Designing a small binder for an attacin C-terminal domain

The target is an attacin C-terminal domain-containing protein from Schizophora, a group of flies, and the sequence may cover just one domain.

Target sequence: MASVDIGGTASENHKGGHDIDVKGIAKVGNENLGAGVGVFAKGNDKHGPITTGAMAELSSNGHGLGIQHANTHGGNKLVAENLRINAFNNDNHNLDLNAFHGRTVQPNGLKYDSVGANASWNHVQGHSASLELTKIPKFGISTVQANATANLWTSPNQASSFGLNAFGSQHIAGPYRGQKDFGAGMGFTHRF

The site lies mainly on strands near the target's two ends. The 64-residue binder meets it with one long strand and two helices.

Starting binder: MIDNIKINPEVTIDLGHFRANGLSDEEKKEKMKKFLEKVKEMEENKKIPEELEEIFEKLDEELR

Predicted starting complex, target first:
């Protein structure tokens, strides 16, 4: 069995233009063994650098092992690896646990590793939540980030939906300990 | 060509958001208030989601 998922997001940028994120993922195989590759690009349509990347994954019964590469043109490069474990799945809920490592190379030659883990919950009605811990050992930095979405409305034919999203993050160790960020948004999604 | 290829296109439109980074405490409160008012309006009115659904249904017809 093979599939291609194509998605995109557009949002208004307070400094002008629109932030665009597009991705495509092609998968082959079955539940026992699957393989997938994907590419993505993101940037602003009026200014700023473009980030492009690619990913590949092998999967079995909801578990996965993957690699990713990202390049911000004129900026940072990233190579990353991850392990996903499907810890729970039933008709209503899915819980994935991930562990990851990445290496970032800045244009000036500075390199640093990031390591971390997350838990990601999804509900059949379109709600989700995740919690992620990331460390950058070179700088003694640790951060936590939470994300959540809630589906507020789905069209009768289920092709469209309207929802909320929110995130929060905090540095919990390192030179920025105590610094926080948060935000929220609304989105309308259509599936063609 | 492979017979069982499925293509699943989707698009998400941002209808409004805010982010606290770079904002003063007064700006954070004002932006949060306006965001919550817009959310409440969309839940009670549903006019904008219905207009978007109609637009995308028309687009689906034109792409066939």
């Amino acid at each position: 069995m093979a599939s291609v998922d194509i998605g995109g997001t557009a949002s208004e940028n307070h400094k002008g233009g629109h932030d665009i994120d597009v991705k495509g993922i092609a998968k082959v195989g079955n539940e026992n063994l699957g393989a997938g590759v994907g590419v993505f690009a993101k940037g602003n349509d009026k200014h700023g650098p473009i980030t492009t990347g690619a990913m590949a994954e092998l999967s079995s019964n909801g578990h996965g092992l993957g690699i990713q590469h990202a390049n911000t043109h004129g900026g940072n490069k990233l190579v990353a690896e991850n392990l996903r474990i499907n810890a729970f799945n039933n008709d209503n809920h899915n819980l994935d646990l991930n562990a990851f490592h990445g290496r970032t190379v800045q244009p000036n030659g500075l390199k640093y590793d990031s390591v971390g883990a997350n838990a990601s919950w999804n509900h059949v009605q379109g709600h989700s939540a995740s919690l992620e811990l990331t460390k950058i050992p070179k700088f003694g930095i640790s951060t936590v980030q939470a994300n959540a979405t809630a589906n507020l409305w789905t069209s009768p034919n289920q092709a469209s939906s309207f929802g909320l999203n929110a995130f929060g993050s905090q540095h919990i160790a390192g030179p920025y300990r105590g610094q926080k960020d948060f935000g929220a948004g609304m989105g309308f999604t259509h599936r063609f | 060509m492979i017979d069982n290829i499925k293509i699943n296109p989707e698009v998400t439109i941002d209808l409004g958001h805010f982010r606290a980074n770079g904002l003063s405490d007064e700006e954070k409160k004002e932006k949060m208030k306006k965001f919550l008012e817009k959310v409440k309006e969309m839940e009670e009115n549903k006019k904008i989601p219905e207009e978007l659904e109609e637009i995308f249904e028309k687009l689906d017809e034109e792409l066939r």

All structures and binding outcomes here are computed, not measured. Substitutions always belong to the binder, and each design is compared with the current lead, initially the starting binder.

Is Pro49→Leu likely to hurt the interaction? Pro49, in the second helix, rests against target Trp153 and Phe188. No, it is predicted to help, and this becomes the current lead. Leucine keeps both contacts and adds target Phe162, probably filling this aromatic patch more fully.

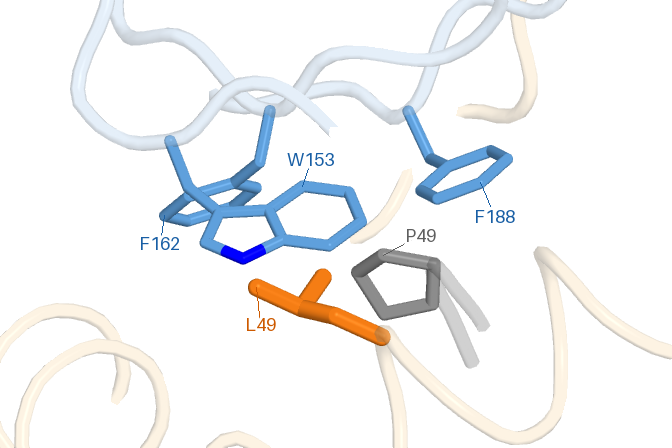
Pro49→Leu beside Trp153, Phe162 and Phe188, with the old side chain gray, the new one orange and target residues blue. Each close-up shows one of several predicted models, with close polar atoms joined by dashes; some don't hold up in repeat predictions, and the text doesn't count them.

Is Lys6→Asp/Glu10→Met/Gly16→Glu/Glu57→Leu likely to gain or lose affinity? Strand residues Lys6, Glu10 and Gly16 make backbone hydrogen bonds to target Val4/Ile6, Gly8/Ala10 and Met186 respectively, while helical Glu57 bonds to target Asn157. It likely loses a great deal. No reliable complex emerges, and no single substitution can be blamed.

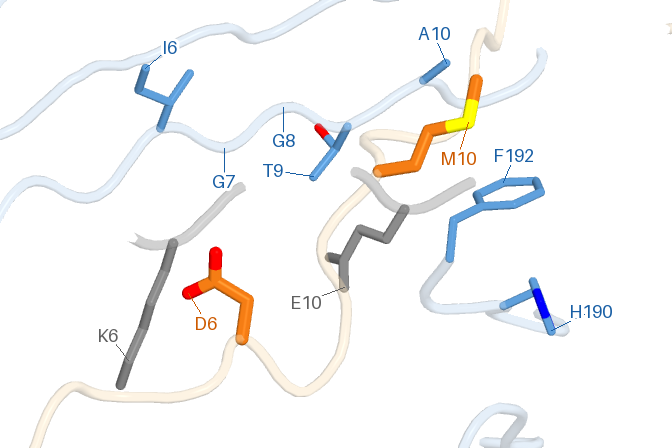
Glu10→Met and Lys6→Asp, overlaid on the lead's pose, with target Ile6 through Ala10, His190 and Phe192.

What happens to predicted binding with Glu10→Arg/Glu43→Leu? Glu10 lies against target Thr9, Thr189 and Arg191, and Glu43, in the first helix, against target Leu152. Predicted binding improves, and both substitutions carry forward. Leu43 also reaches target Phe162, plausibly suiting this oily surface better than a charge does. Arg10 now pairs with target Ile6 and Gly8 but sits near the like-charged Arg191. Their separate contributions are unknown.

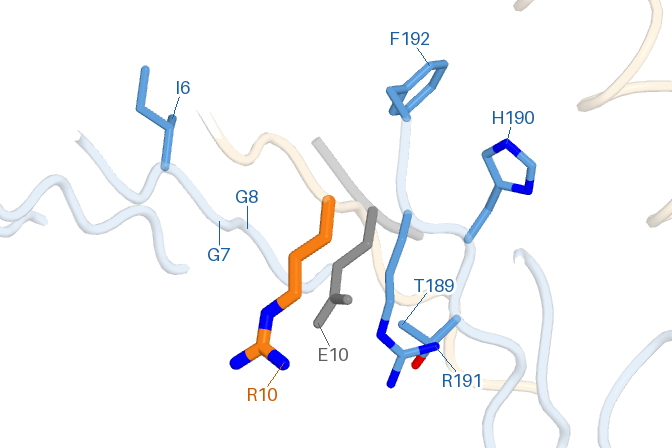
Glu10→Arg with target Ile6, Gly8, Thr189 and Arg191.

Is Asn8→Arg/Val11→Asn/Ala20→Val/Leu43→Phe expected to improve binding? Asn8 hydrogen-bonds to target Asp5, Val11 touches target Phe192, loop residue Ala20 meets target Phe182, and Leu43 covers target Leu152 and Phe162. No, predicted binding is far worse, with no dependable placement. Lost hydrogen bonding, added polarity or crowding could each contribute.

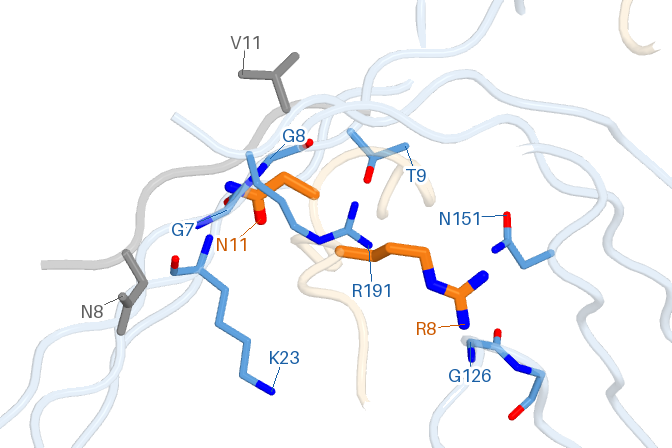
Asn8→Arg and Val11→Asn, overlaid on the lead's pose, with target Gly7, Gly8, Thr9 and Arg191.

Is Asn21→Lys predicted to bind better or worse than the current lead? Asn21, in the loop after the strand, touches target Asp181 and forms a backbone hydrogen bond with it. Far worse, by prediction. The binder finds no convincing position, which the contacts do not explain, since lysine ought to suit an acidic neighbor.

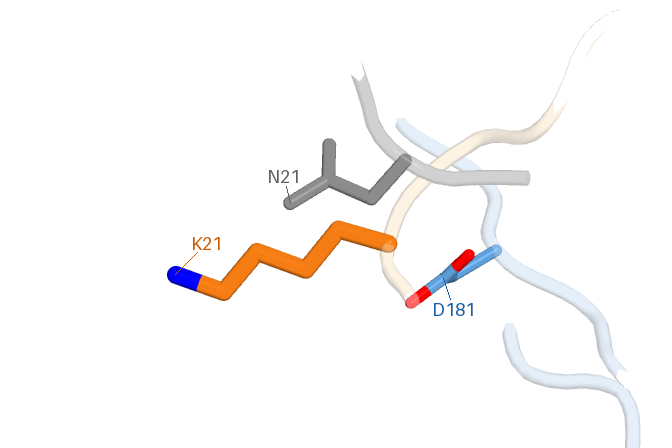
Asn21→Lys, overlaid on the lead's pose, beside target Asp181.

Is Asp14→Gln/His17→Tyr likely to hurt the interaction? On the strand, Asp14 pairs with target Ala10 and touches Ser11, while His17 only grazes target Ala184 and Gly185. No, the interaction probably stays the same, and the lead stands. Gln14 adds a hydrogen bond to target Ser11, and Tyr17 remains peripheral, so little of importance seems to change.

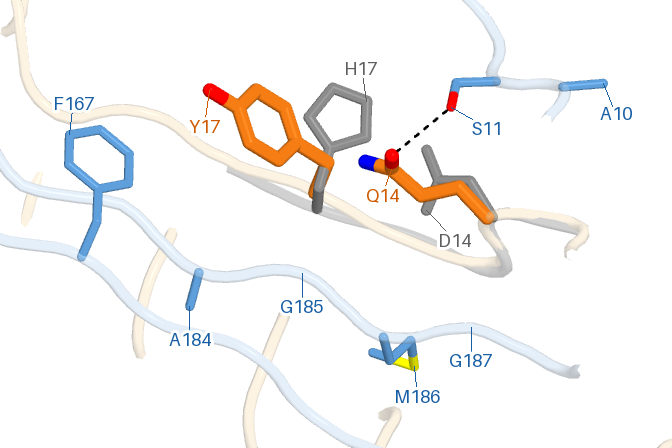
Asp14→Gln and His17→Tyr with target Ala10, Ser11, Phe167, Ala184 and Gly185.

Is Asn4→Asp likely to gain or lose affinity? Asn4, early in the strand, brushes target Met1 and Ala2. Likely neither, so the lead is unchanged. Aspartate only skims target Ala2, suggesting that this position contributes little.

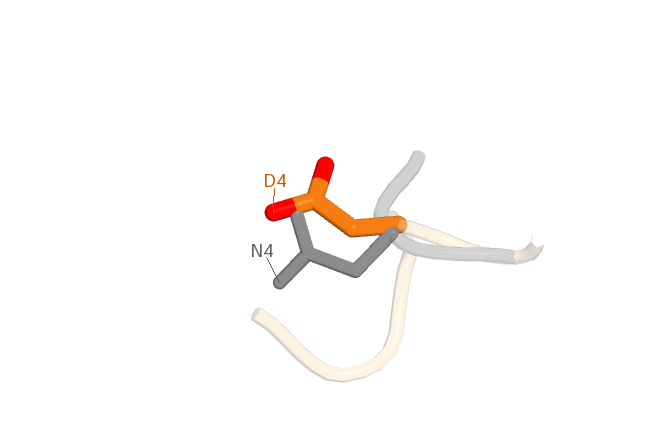
Asn4→Asp, with no target residue near enough to draw.

What happens to predicted binding with Leu43→Ile? Leu43 sits against target Leu152 and Phe162. Binding probably stays level, and leucine is retained. Isoleucine keeps only the Leu152 contact, so touching Phe162 from here appears dispensable.

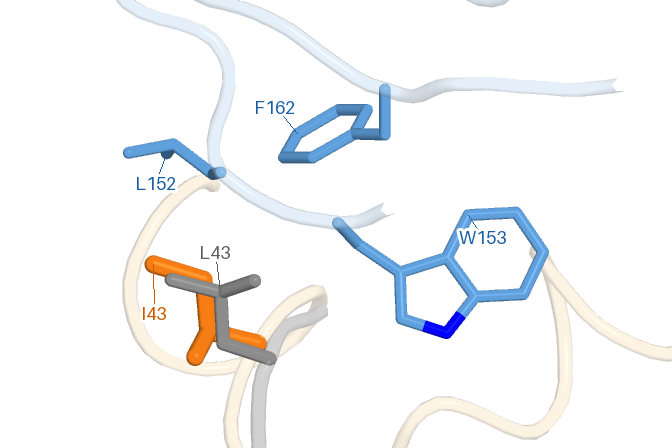
Leu43→Ile with target Leu152, Trp153 and Phe162.

Is Ile13→Leu/Lys28→Glu/Leu43→Lys/Phe56→Ile expected to improve binding? Ile13 pairs through its backbone with target Phe188. In the helices, Lys28 touches target Phe182, Leu43 target Leu152 and Phe162, and Phe56 target Phe188, His190 and Phe192. No, the prediction is much worse, with no trustworthy pose. Charging a hydrophobic contact and removing an aromatic ring are plausible causes, though neither is isolated.

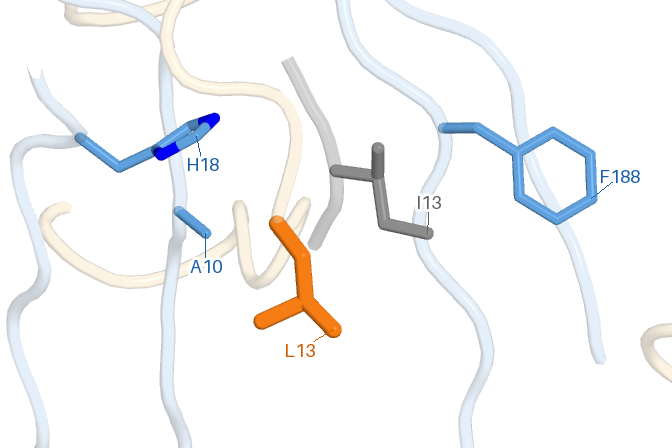
Ile13→Leu, overlaid on the lead's pose, with target Ala10, His18 and Phe188.

Is Pro9→Ala/Asn21→Lys/Leu59→Ile/Asp60→Lys predicted to bind better or worse than the current lead? Pro9, Leu59 and Asp60 all touch target Phe192, Asp60 also hydrogen-bonds to target His190, and Asn21 meets target Asp181. It is predicted to bind better, and all four enter the lead. Ala9 and Lys21 keep their backbone bonds, Ile59 and Lys60 stay against Phe192, and Lys60 touches His190 without the hydrogen bond. Binder Glu53 gains a bond to target Ser155. Removing proline may favor a regular strand, but the credit cannot be divided. Lys21 fared badly alone, so its effect apparently depends on context.

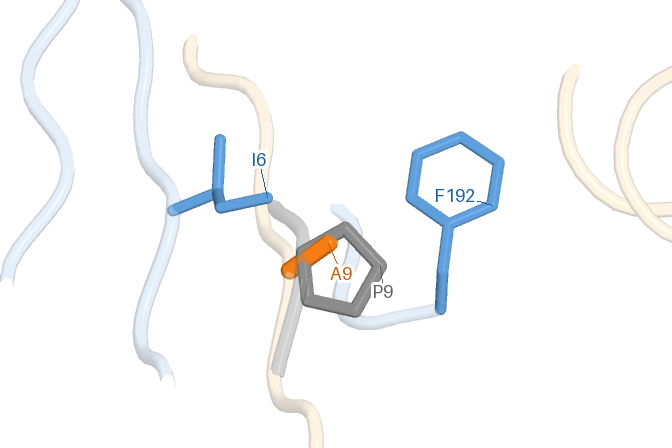
Pro9→Ala with target Ile6 and Phe192.

Is Asn8→Leu likely to hurt the interaction? Asn8 pairs with target Val4 and Ile6 and hydrogen-bonds to target Asp5. Yes, it likely hurts it severely, leaving no credible complex. Leucine's side chain cannot hydrogen-bond. The earlier arginine design also fared badly, though among other substitutions, so a short polar group may be what fits.

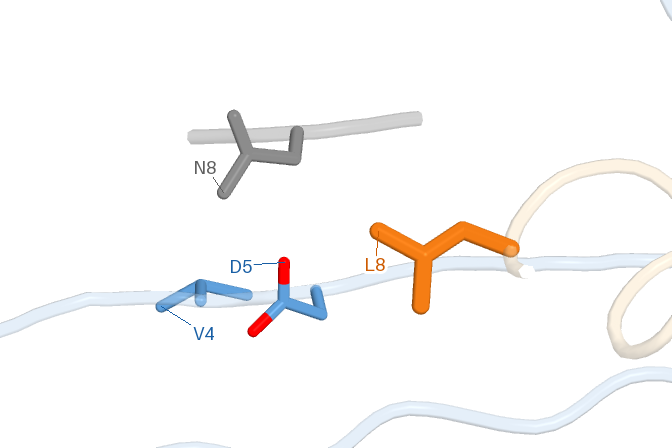
Asn8→Leu, overlaid on the lead's pose, with target Val4 and Asp5.

Is Arg19→Phe likely to gain or lose affinity? Arg19, at the strand's end, lies against target Phe167 and forms a salt bridge with target Asp181. It likely loses heavily, and its placement becomes uncertain. Phenylalanine could meet the aromatic ring but cannot pair with the acid, suggesting that the salt bridge matters.

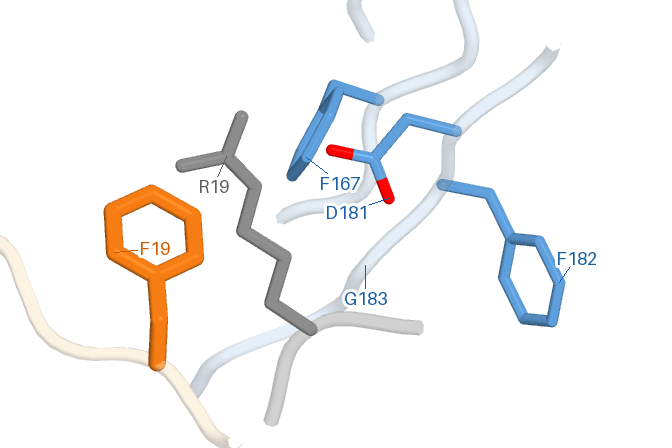
Arg19→Phe, overlaid on the lead's pose, with target Phe167, Asp181 and Phe182.

What happens to predicted binding with Arg10→Glu/Val11→Ile/Thr12→Ile/Glu53→Asp? Arg10 touches target Thr189 and Arg191, and Val11 target Phe192. Thr12 and Glu53 hydrogen-bond to target Thr189 and Ser155 respectively. Binding probably deteriorates sharply, and no pose is well supported. Losing threonine's hydroxyl or glutamate's reach might contribute. Glu10 was compatible with earlier leads.

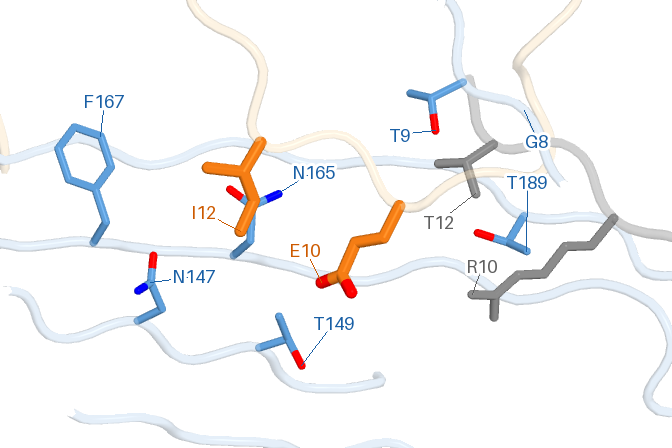
Arg10→Glu and Thr12→Ile, overlaid on the lead's pose, with target Gly8, Thr9, Phe167 and Thr189.

Is Ala9→Val/Gly16→Glu expected to improve binding? These strand residues make backbone bonds to target Phe192 and Met186 respectively. No, it is expected to be far worse, with no reliable arrangement. Gly16→Glu has now appeared in two poor designs, hinting that a side chain is unwelcome there, though Val9 may also contribute.

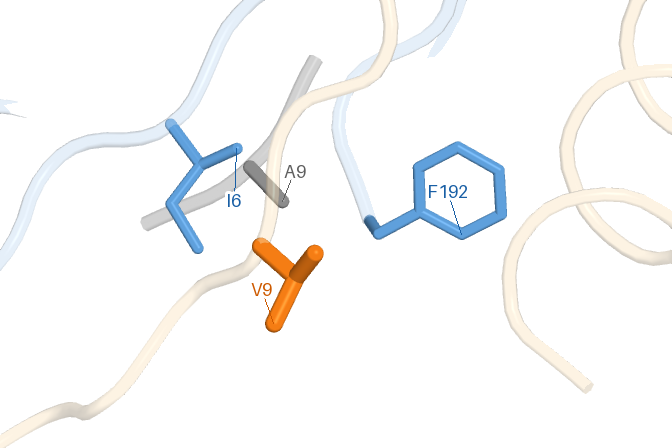
Ala9→Val, overlaid on the lead's pose, with target Ile6 and Phe192.

Is Ile13→Met predicted to bind better or worse than the current lead? Ile13 pairs with the backbone of target Phe188. Much worse, according to the prediction, which settles on no firm pose. A backbone contact does not explain this. Isoleucine branches close to the backbone and favors strands, a feature that methionine and the earlier leucine both lack.

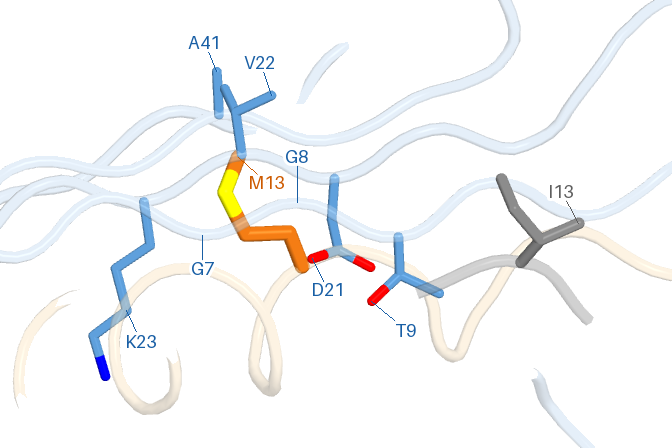
Ile13→Met, overlaid on the lead's pose, with target Gly7, Gly8, Thr9 and Val22.

Is Ile5→Met/Ala20→Val likely to hurt the interaction? Ile5 lightly touches target Ala2 and Val4, while Ala20 pairs with and rests against target Phe182. Yes, it likely hurts it greatly. The binder shifts, putting Met5 near target Gln106 and Val20 against target Asn30, and loses contacts with target Asp181 and Phe182. Valine may be too bulky for the original position, but it is never tested alone.

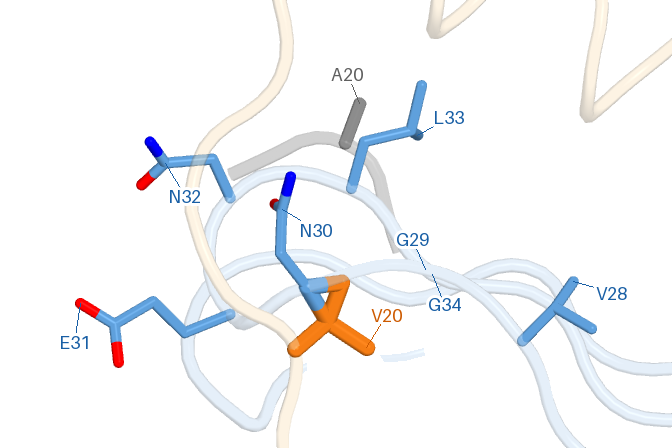
Ala20→Val, with the old binder overlaid on the new pose, near target Gly29, Asn30 and Glu31.

Is Arg10→Lys/Gly16→Leu/Lys21→Leu/Leu63→Val likely to gain or lose affinity? Arg10 touches target Thr189 and Arg191, Gly16 and Lys21 make backbone bonds to target Met186 and Asp181 respectively, and Leu63 grazes target Phe192. A large loss is likely. The binder moves, and none of the four new residues holds a consistent contact. Crowding at position 16 would fit the earlier results but remains unproven.

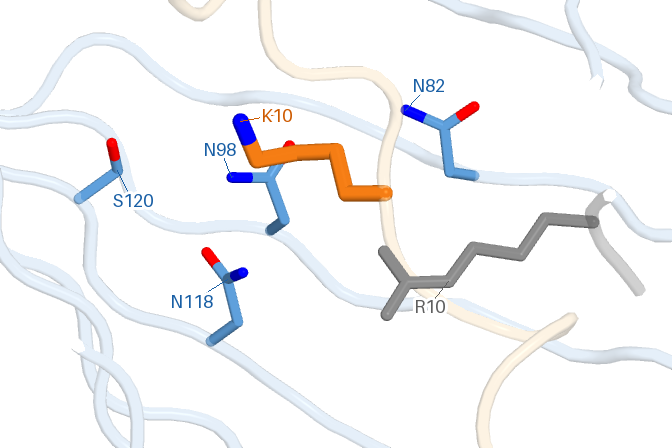
Arg10→Lys, with the old binder overlaid on the new pose, near target Asn82, Asn98, Asn118 and Ser120.

The best design overall carries Pro9→Ala/Glu10→Arg/Asn21→Lys/Glu43→Leu/Pro49→Leu/Leu59→Ile/Asp60→Lys. It is predicted to bind far better than the starting binder, with a confidently modelled interface.

Final binder: MIDNIKINARVTIDLGHFRAKGLSDEEKKEKMKKFLEKVKEMLENKKILEELEEIFEKIKEELR

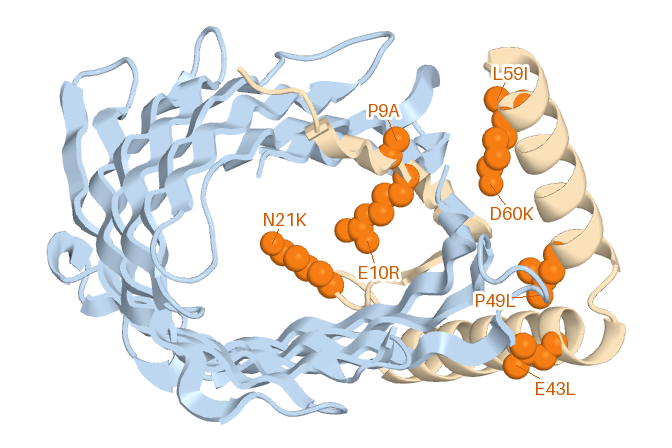
The final complex, with the target pale blue, the binder pale orange and side chains that differ from the start as orange spheres.

The predictions favor a binder strand that pairs with target residues 2–10 on one side and 182–192 on the other. Along it they favor a short polar Asn8 beside target Asp5, a branched Ile13 and a positive Arg19 facing target Asp181. Small residues at binder positions 16 and 20 look safest, although that evidence comes from combined substitutions.

They also favor hydrophobic cover for target Leu152, Trp153, Phe162, Met186, Phe188 and Phe192. Leucine at binder position 49 has the clearest support, leucine or isoleucine serves at 43, and binder Leu15, Phe35 and Phe56 supply further packing. Binder positions 4, 14 and 17 tolerate the changes tried. The predictions argue against replacing Asn8 or Arg19 with hydrophobic residues, giving up the isoleucine at 13, or assuming that a substitution such as Asn21→Lys behaves the same in every background.